# Reading a nanobody interface on UPF0102 protein GX148_01630, one substitution at a time

The surface covered here is a mixed one. A helix offers a greasy strip flanked by lysines, and neighbouring strands add exposed backbone and further charge. The target is UPF0102 protein GX148_01630 from Clostridia, and the binder is a nanobody. Structures and outcomes alike are computed; nobody has measured binding for any of these designs.

Target sequence: MNNSTFGRAGEEKAAAFLKIKGYKIIAVNYSSSGGEIDIVAFKRGTLSFTEVKSRSGDGFGLPHEAVDQAKQAKIKKAADGFLREQAAENKIPVYSKLLKRNIYRRIKKRRFDIVEVHMTRNLEAEHINIIENAF

Starting nanobody sequence: EVQLVESGGGLVQPGGSLRLSCAASGFTIRSAIMAWFRQAPGKEREFVAESFGDDGPEYGASVVGRFTMSRDDSKNTVYLQMNSLRAEDTAVYYCAAMRLGPGNTFRKYWGQGTLVTVSS

The predicted pose of the binder on its target:
């Protein structure tokens, strides 16, 4: 399989994982200020800027992969861009199905997280882990 | 044991309607992303709709505006209301569930499918 297909499969699994954990997905593959954020998600006042790391392999219990400092800086620049472009007065629009409209929710905390997706060669996820406050 | 059982397929004329059901057992549908897919003869499986919790359903471009996904948590069942059916909607329709098991093990489950035929 090629890297583009593998990476997109990992991002799809990560988004599903975050949804199941109670996050609202705000954006995927968000680009701003020369950086990119894989997933922007929101849960109970916390805005997560999430980097997805996909792994293919047999290593159960291996250490999670770090994000190097250059990549961290780009993600942080993109996060600042997201806040300028999509948030006003520290609030973001989150669609409410109950009210059938956007509700502006206050951002109480922002976080830079990593979601690790361990997949089989058939693009099936075996295990998904989140490292909160990864940087 | 996780099981998904579709029903409600059949023969219908163009412009007609059908309602598909997918009864789930072995897990609570509220804890999973529930989805409908379809596969026409000789084609790859196509995304139709998905829903999770209280989030509004999302639809594939070919069915948006004509199909409505809903669910009944008390019956642990999801539905697909299909209106304004066209010949190209002819396919086997599959229910799917995506959930997390112990240790954040990600699993996807499929039903056996129900045939929808749209023909004069």
């Amino acid at each position: 399989m090629n890297n583009s297909t593998f990476g997109r499969a990992g991002e799809e699994k990560a988004a599903a994982f975050l949804k199941i954990k109670g996050y609202k997905i705000i954006a995927v593959n968000y680009s701003s200020s020369g950086g990119e954020i894989d997933i922007v998600a929101f849960k109970r006042g916390t805005l997560s800027f999430t980097e997805v790391k996909s792994r293919s392999g047999d290593g159960f219990g291996l250490p999670h992969e770090a994000v190097d400092q250059a990549k961290q800086a780009k993600i942080k620049k993109a996060a600042d861009g997201f806040l300028r472009e999509q948030a006003a007065e520290n609030k973001i629009p989150v669609y409410s199905k109950l009210l059938k409209r956007n509700i502006y929710r206050r951002i109480k905390k922002r976080r830079f997280d990593i979601v690790e997706v361990h997949m089989t060669r058939n693009l099936e996820a075996e295990h998904i882990n989140i490292i909160e406050n990864a940087f | 044991e996780v099981q998904l059982v579709e029903s409600g397929g059949g023969l219908v004329q163009p412009g007609g309607s059908l309602r598909l059901s997918c009864a789930a057992s072995g897990f609570t549908i509220r804890s999973a992303i529930m989805a409908w897919f379809r596969q026409a003869p000789g084609k790859e499986r196509e995304f139709v709709a998905e829903s999770f919790g209280d989030d509004g359903p999302e639809y594939g471009a070919s069915v948006v505006g004509r199909f409505t996904m809903s669910r009944d948590d008390s019956k642990n069942t999801v539905y697909l209301q299909m209106n304004s059916l066209r010949a190209e909607d002819t396919a086997v329709y599959y229910c799917a569930a995506m959930r997390l098991g112990p240790g954040n093990t990600f699993r996807k489950y499929w039903g056996q499918g129900t045939l929808v035929t749209v023909s004069s």

Residues are numbered sequentially along each chain, not by an antibody scheme. In the starting model, the binder's Leu100 and Phe106 (CDR3), Phe52 (CDR2) and Ile33 (CDR1) cover the target's greasy strip around Ala16, Phe17 and Ile20. The binder's Glu50 and Asp55 form salt bridges with target Lys19 and Lys24. Its Gly103 and Asn104 hydrogen-bond along the target strand at His127 and Ile128. This design is the first reference, and each mutant is compared with the reference of its moment.

## 1. p.Leu100Gly/p.Thr105Glu

Both substitutions are in CDR3. Leu100 lies against target Phe17 and Ile20, while Thr105 only grazes target Glu126. The mutant is a far poorer predicted binder, so the reference stays. Neither new residue is placed reliably. Glycine has no side chain to cover the greasy pair, a likely part of the loss, though Glu105 arrives at the same time.

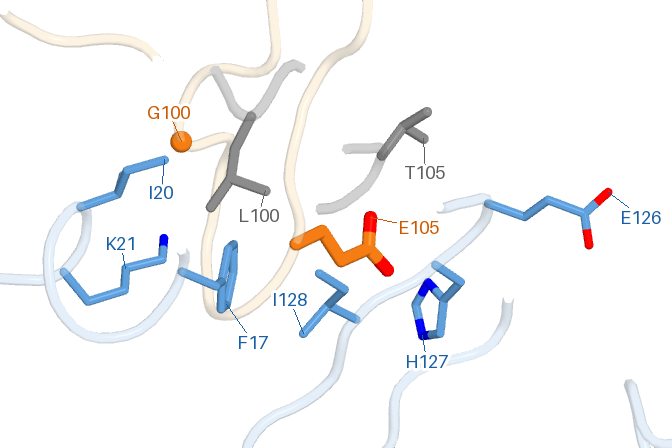
Close-up of p.Leu100Gly/p.Thr105Glu, old side chains gray and new ones orange, beside target Phe17, Ile20 and Glu126 in blue. Here and below, any dashes link polar atoms that lie close in one sampled model; the discussion ignores those that don't recur across predictions.

## 2. p.Asp54Gln/p.Phe106Glu

Asp54, in CDR2, sits at the edge near target Lys97. Phe106, in CDR3, covers target Lys13, Ala16, Ala125 and Ile128. This pair gives a poorer predicted binder, and the reference is kept. The model offers no dependable position for either residue. A charged Glu106 probably suits the greasy neighbours badly, but the pair does not isolate its effect.

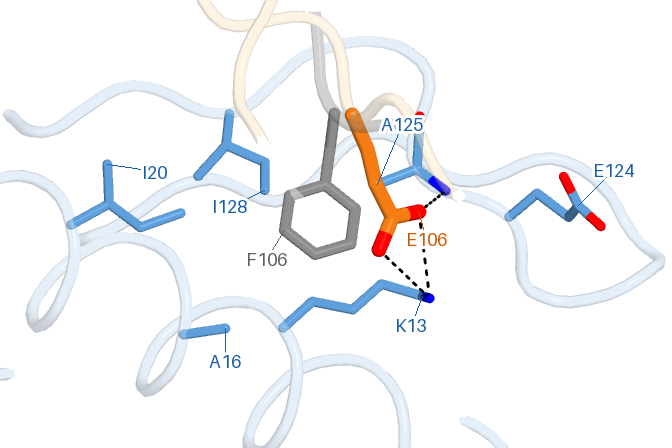
Close-up of p.Phe106Glu, with target Lys13, Ala16, Ala125 and Ile128.

## 3. p.Phe106Leu

The same CDR3 position now changes alone, from an aromatic ring to a smaller greasy side chain. The mutant is a better predicted binder and becomes the new reference, carrying Leu106 forward. Leu106 keeps its contact with target Lys13 and Ile128 but gives up Ala16 and Ala125. Leucine's more compact shape may fit this spot better than the flat ring.

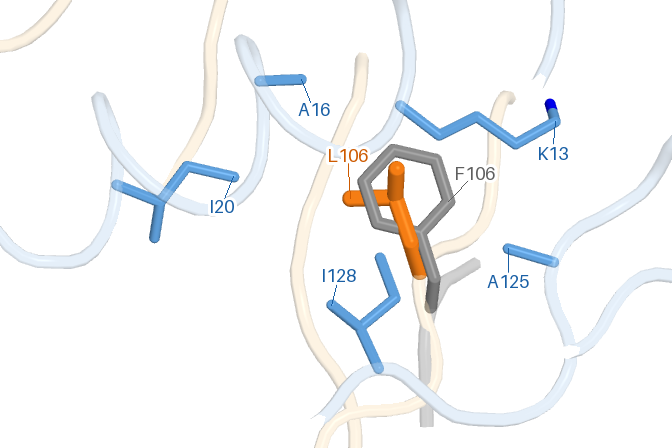
Close-up of p.Phe106Leu, with target Lys13, Ala16, Ala125 and Ile128.

## 4. p.Glu50Gln/p.Gly103Ser

Glu50, in CDR2, holds a salt bridge with target Lys19. Gly103, in CDR3, uses its backbone to hydrogen-bond with target His127. Together the substitutions make a far poorer predicted binder, and the reference stands. No reliable contacts remain to read at either position. Glutamine is neutral and cannot replace the salt bridge, which may contribute; the share due to Ser103 is unknown.

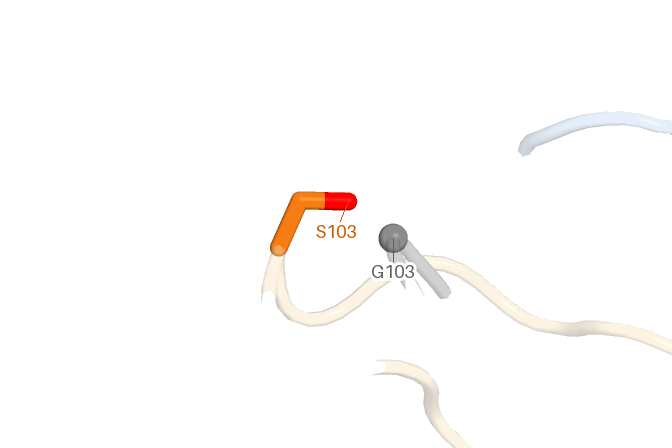
Close-up of p.Gly103Ser, where no target residue is close enough to be drawn.

## 5. p.Asp55Gln/p.Met98Ile

Asp55, in CDR2, pairs with target Lys24. Met98, in CDR3, lightly brushes target Ala16 and Ile20. Predicted binding is about equal to the reference, which is retained. Gln55 rests against Lys24 and its side chain hydrogen-bonds to the backbone of target Ile25, while the binder's neighbouring Asp54 takes up a salt bridge with Lys24. That substitute charge pairing may explain why so little changes. Ile98 touches only Ile20, and lightly.

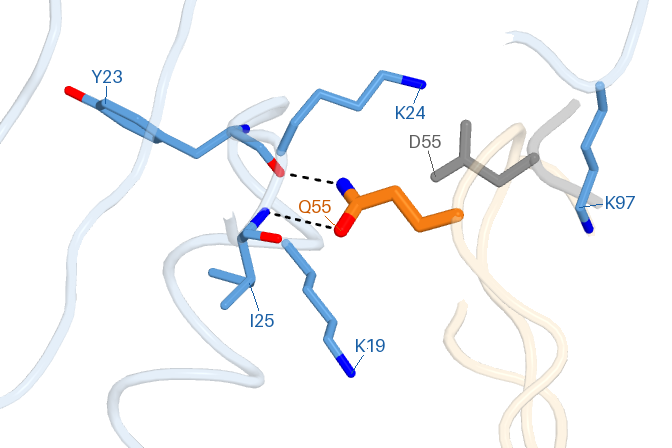
Close-up of p.Asp55Gln, with target Lys24 and Ile25 among its neighbours.

## 6. p.Glu50Lys/p.Gly53Ala

Glu50 returns, this time with its charge reversed, alongside Gly53, a CDR2 residue at the fringe near target Lys97. The result is a far poorer predicted binder; the reference is unchanged. The new side chains have no trustworthy placement. Lys50 would face target Lys19 with like charge, so repulsion is a plausible cause, though Ala53 cannot be excluded.

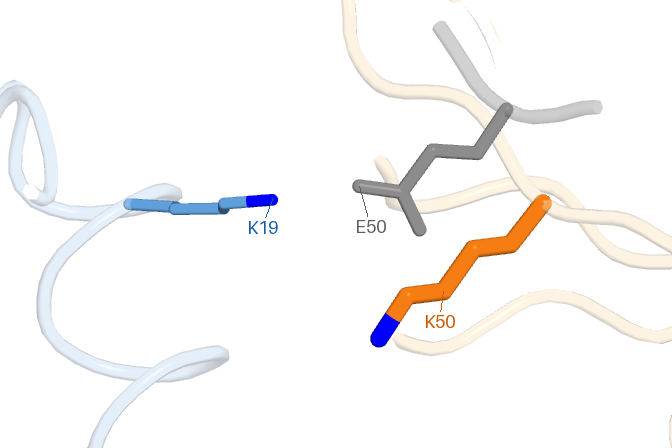
Close-up of p.Glu50Lys, with target Lys19.

## 7. p.Ile33Leu/p.Asn104Gly

Ile33, in CDR1, lies over target Ala16, Lys19 and Ile20. Asn104, in CDR3, rests on target Phe17, hydrogen-bonds to Lys21, and reaches the backbone of Ile128 through both its own backbone and its side chain. Changing both yields a far poorer predicted binder, and the reference remains. Neither position can be read with confidence. Glycine lacks the polar side chain that made some of these bonds, a likely handicap, but Leu33 changes too.

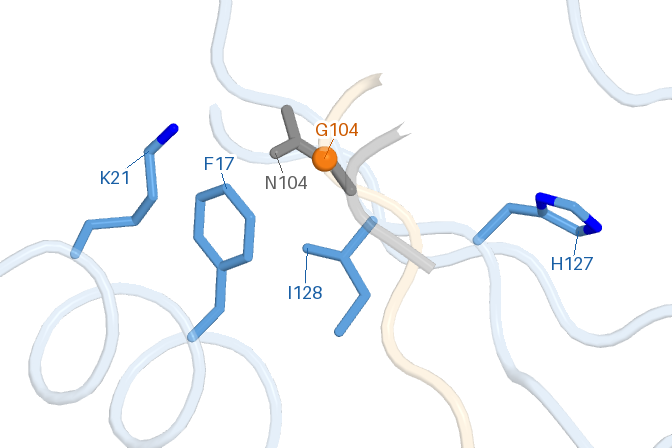
Close-up of p.Asn104Gly, with target Phe17, Lys21, His127 and Ile128.

## 8. p.Phe52Gly

Phe52, in CDR2, spreads over target Lys19 and Ile20. Replacing it alone produces a poorer predicted binder, so the reference holds. Gly52 makes no lasting contact with the target, and the bond between binder Asn104 and target Lys21 also disappears. The missing greasy side chain is the simplest explanation.

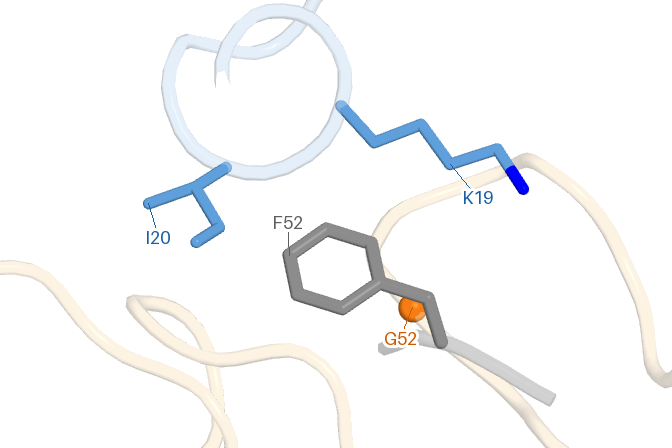
Close-up of p.Phe52Gly, with target Lys19 and Ile20.

## 9. p.Asn104Asp/p.Leu106Phe

Asn104 has the contacts with target Phe17, Lys21 and Ile128 described above; Leu106 touches Lys13 and Ile128. The substitutions put an acid at 104 and restore the starting ring at 106. This is a far poorer predicted binder, and the reference keeps both old residues. With no dependable pose, the contacts do not explain the size of the drop. Phe106 was already the weaker choice in mutant 3, but Asp104 is untested alone.

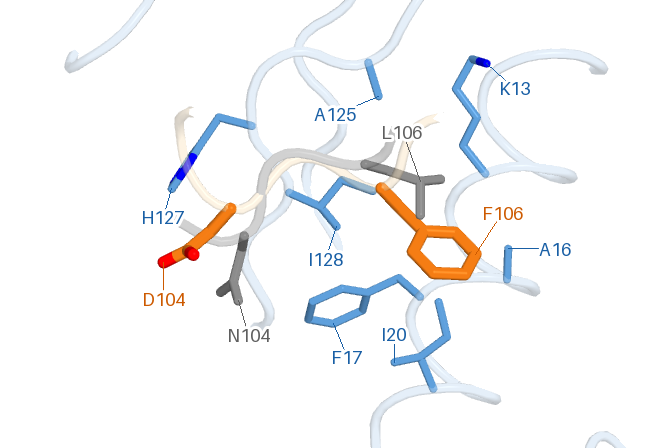
Close-up of p.Asn104Asp/p.Leu106Phe laid onto the earlier design's pose, with target Lys13, Phe17 and Ile128.

## 10. p.Ile33Val/p.Asn104Gln

The same two positions as in mutant 7 now receive closer relatives: a slightly shorter greasy residue at 33 and a longer amide at 104. The mutant matches the reference in predicted binding, and the reference is not replaced. Val33 still covers Ala16, Lys19 and Ile20, and Gln104 reproduces every listed contact of Asn104. Conserved chemistry probably accounts for the tie. Elsewhere, binder Met98 gains contact with target Glu12 and Lys13, and binder Lys108 forms a salt bridge with Glu12.

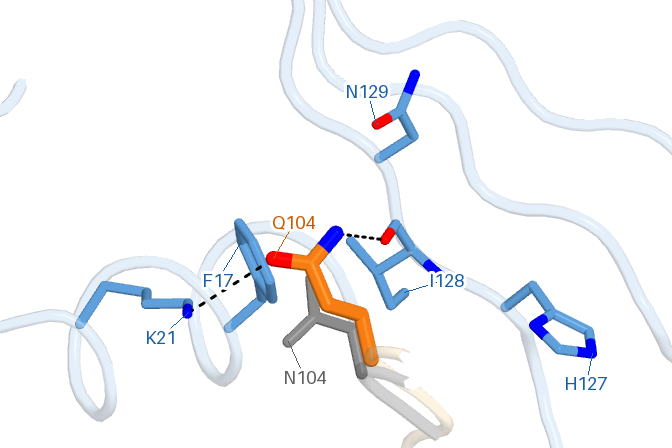
Close-up of p.Asn104Gln, with target Phe17, Lys21 and Ile128.

## 11. p.Leu106Ile

Leu106 touches target Lys13 and Ile128. Isoleucine is equally greasy and of similar size, but branches nearer the backbone. On its own, it makes a poorer predicted binder, and Leu106 stays in the reference. Ile106 keeps Ile128 but trades Lys13 for Phe17. Side-chain shape, rather than greasiness alone, seems to matter here.

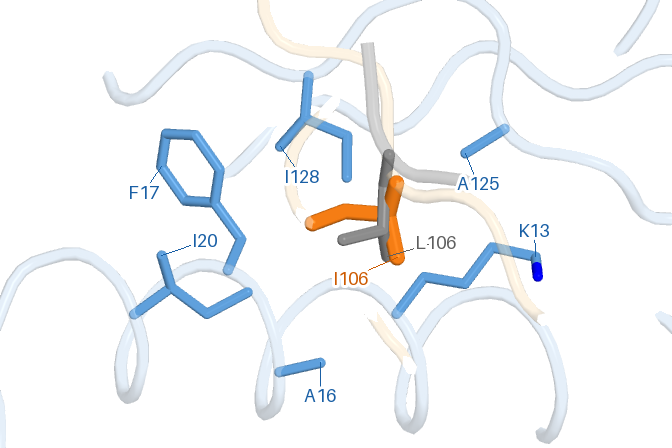
Close-up of p.Leu106Ile, with target Lys13, Phe17 and Ile128.

## 12. p.Asn104Gly/p.Leu106Ile

Now the previous substitution is joined by the loss of the side chain at 104, which contacts target Phe17, Lys21 and Ile128. The mutant is a far poorer predicted binder; the reference survives. Its contacts cannot be read reliably. Since Ile106 alone costs less, Gly104 appears to add to the damage, consistent with the loss of its polar side chain.

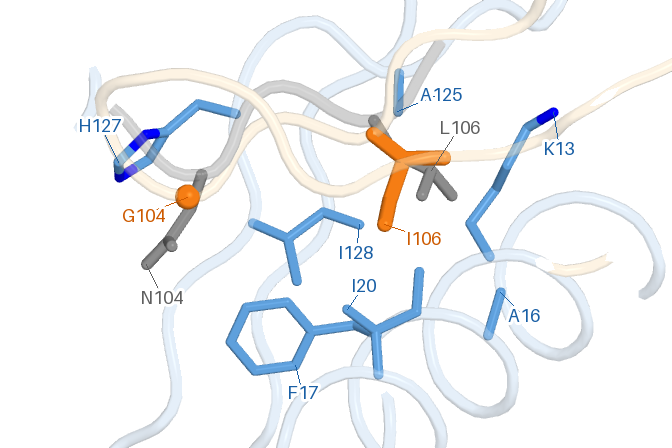
Close-up of p.Asn104Gly/p.Leu106Ile, with target Lys13, Phe17, Lys21's neighbour Ile20, and Ile128.

## 13. p.Asp55Gln/p.Leu100Pro

Asp55 pairs with target Lys24, and Leu100 covers Phe17, Ile20 and Lys21. Together these substitutions give a far poorer predicted binder, and the reference persists. Neither residue has a convincing pose. Gln55 was tolerated beside Ile98 in mutant 5, so suspicion falls on Pro100, whose rigid ring may disturb the loop.

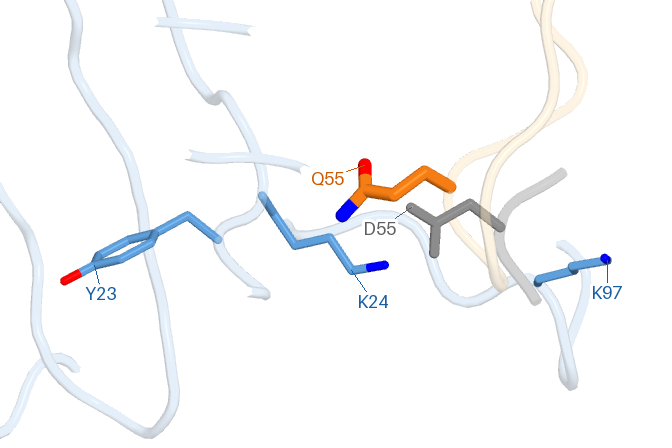
Close-up of p.Asp55Gln laid onto the earlier design's pose, with target Lys24 and Lys97.

## 14. p.Met98Ile/p.Gly101Leu

Met98 only skims target Ala16 and Ile20, and Gly101, also in CDR3, has no lasting target contact. The mutant is a better predicted binder, so Ile98 and Leu101 both join the reference. Ile98 touches the same residues just as lightly, Leu101 still finds no steady partner, and Asn104 loses its bond to target Lys21. The contacts do not explain the gain.

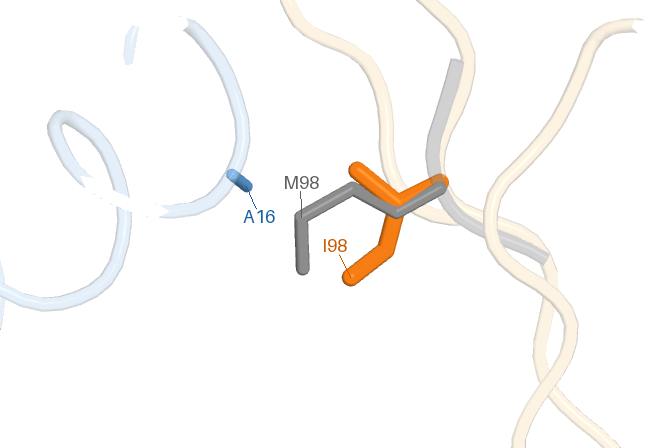
Close-up of p.Met98Ile, with target Ala16.

## 15. p.Asp54Gln/p.Leu100Gln

Asp54 sits near target Lys97, and Leu100 lies on Phe17, Ile20 and Lys21. The outcome is a far poorer predicted binder, leaving the reference alone. No firm placement emerges for either glutamine. A polar side chain at 100 is a poor match for Phe17 and Ile20, which probably matters, though Gln54 shares the mutant.

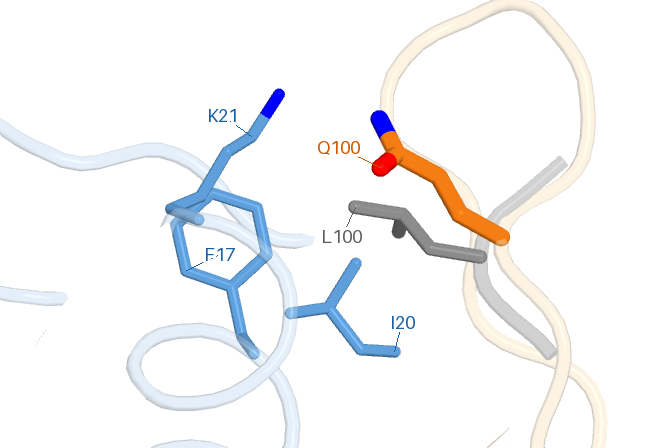
Close-up of p.Leu100Gln, with target Phe17, Ile20 and Lys21.

## 16. p.Phe52Leu/p.Leu106Ile

Phe52 covers target Lys19 and Ile20; Leu106 meets Lys13 and Ile128. Both become other greasy residues. The combination is a poorer predicted binder, and the reference goes on unchanged. Leu52 retains only Lys19. Ile106 moves to Phe17 and Ile128 and gains a backbone-to-backbone bond with Glu126. Leucine's smaller reach may cost contact at 52, but Ile106 was already unfavourable alone.

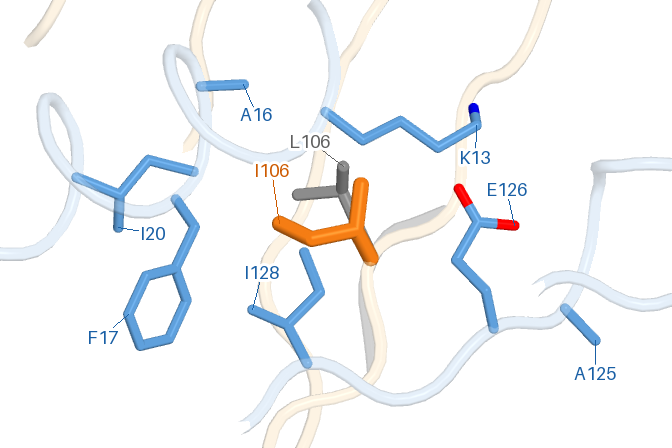
Close-up of p.Leu106Ile, with target Lys13, Phe17, Glu126 and Ile128.

## 17. p.Gly56Pro/p.Lys108Ser

Gly56, in CDR2, grazes target Lys97, while Lys108, late in CDR3, has no steady target contact. This mutant is a better predicted binder, and Pro56 and Ser108 enter the reference. The pose shifts. Pro56 rests on target Tyr95; Ser108 hydrogen-bonds to Lys13 and pairs backbone to backbone with Glu124. Leu106 gains Phe17 and a backbone bond with Glu126, while Asn104 and Thr105 each lose a bond to the target's backbone. Removing a positive charge near Lys13 may help, but the two substitutions are not separated.

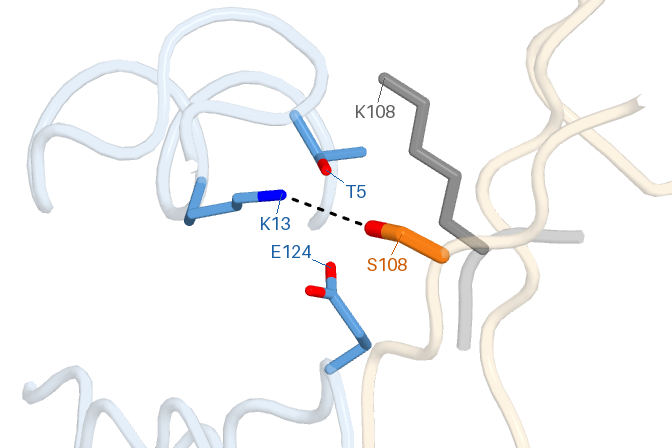
Close-up of p.Lys108Ser, with target Lys13 and Glu124.

## 18. p.Ile98Met/p.Leu106Phe

In the shifted pose, Ile98 lies on target Phe6, and Leu106 covers Lys13, Phe17 and Ile128 while bonding to Glu126 through its backbone. Both substitutions restore starting residues. The mutant is a far poorer predicted binder, and the reference stays. Met98 adds contact with Lys13, and Phe106 reaches Ala16 and Ile20 as well, yet binder Ile33 loses Lys19. Broader contact does not explain a worse result; the bulkier ring may simply fit less well.

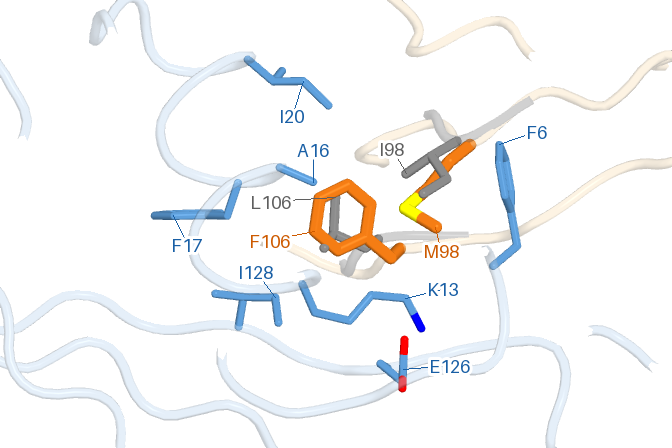
Close-up of p.Ile98Met/p.Leu106Phe, with target Phe6, Lys13, Phe17 and Ile128.

## The final design

The best design overall is the reference from mutant 17, carrying p.Gly56Pro/p.Met98Ile/p.Gly101Leu/p.Phe106Leu/p.Lys108Ser. It is a far better predicted binder than the start, with a moderately confident interface.

Final nanobody sequence: EVQLVESGGGLVQPGGSLRLSCAASGFTIRSAIMAWFRQAPGKEREFVAESFGDDPPEYGASVVGRFTMSRDDSKNTVYLQMNSLRAEDTAVYYCAAIRLLPGNTLRSYWGQGTLVTVSS

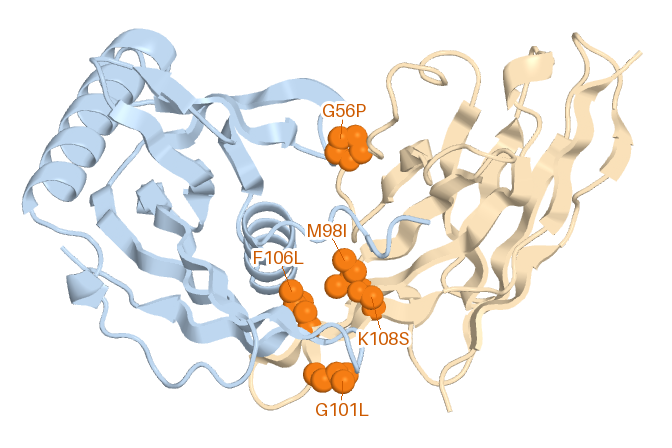
The whole final complex, target pale blue and binder pale orange, with side chains that differ from the start as orange spheres.

## What this target wants from a binder

The predictions favor greasy side chains over the target's helix: Ile or Val at 33, Phe at 52 and Leu at 100. Gly, Pro and Gln at 100 all accompany large losses, though always with a second substitution. At 106, Leu is preferred to Phe and Ile in single changes, so shape counts as well as greasiness.

Around that core, the lysines call for acids. Glu50 faces Lys19, and both neutral and positive replacements coincide with large losses, again in pairs. Asp55 faces Lys24 but looks more forgiving, since Gln is tolerated in one pairing. At 104, an amide, Asn or Gln, is favored; Gly and Asp are best avoided. Pro56 and Ser108 are favored together, as are Ile98 and Leu101, without showing which partner matters more.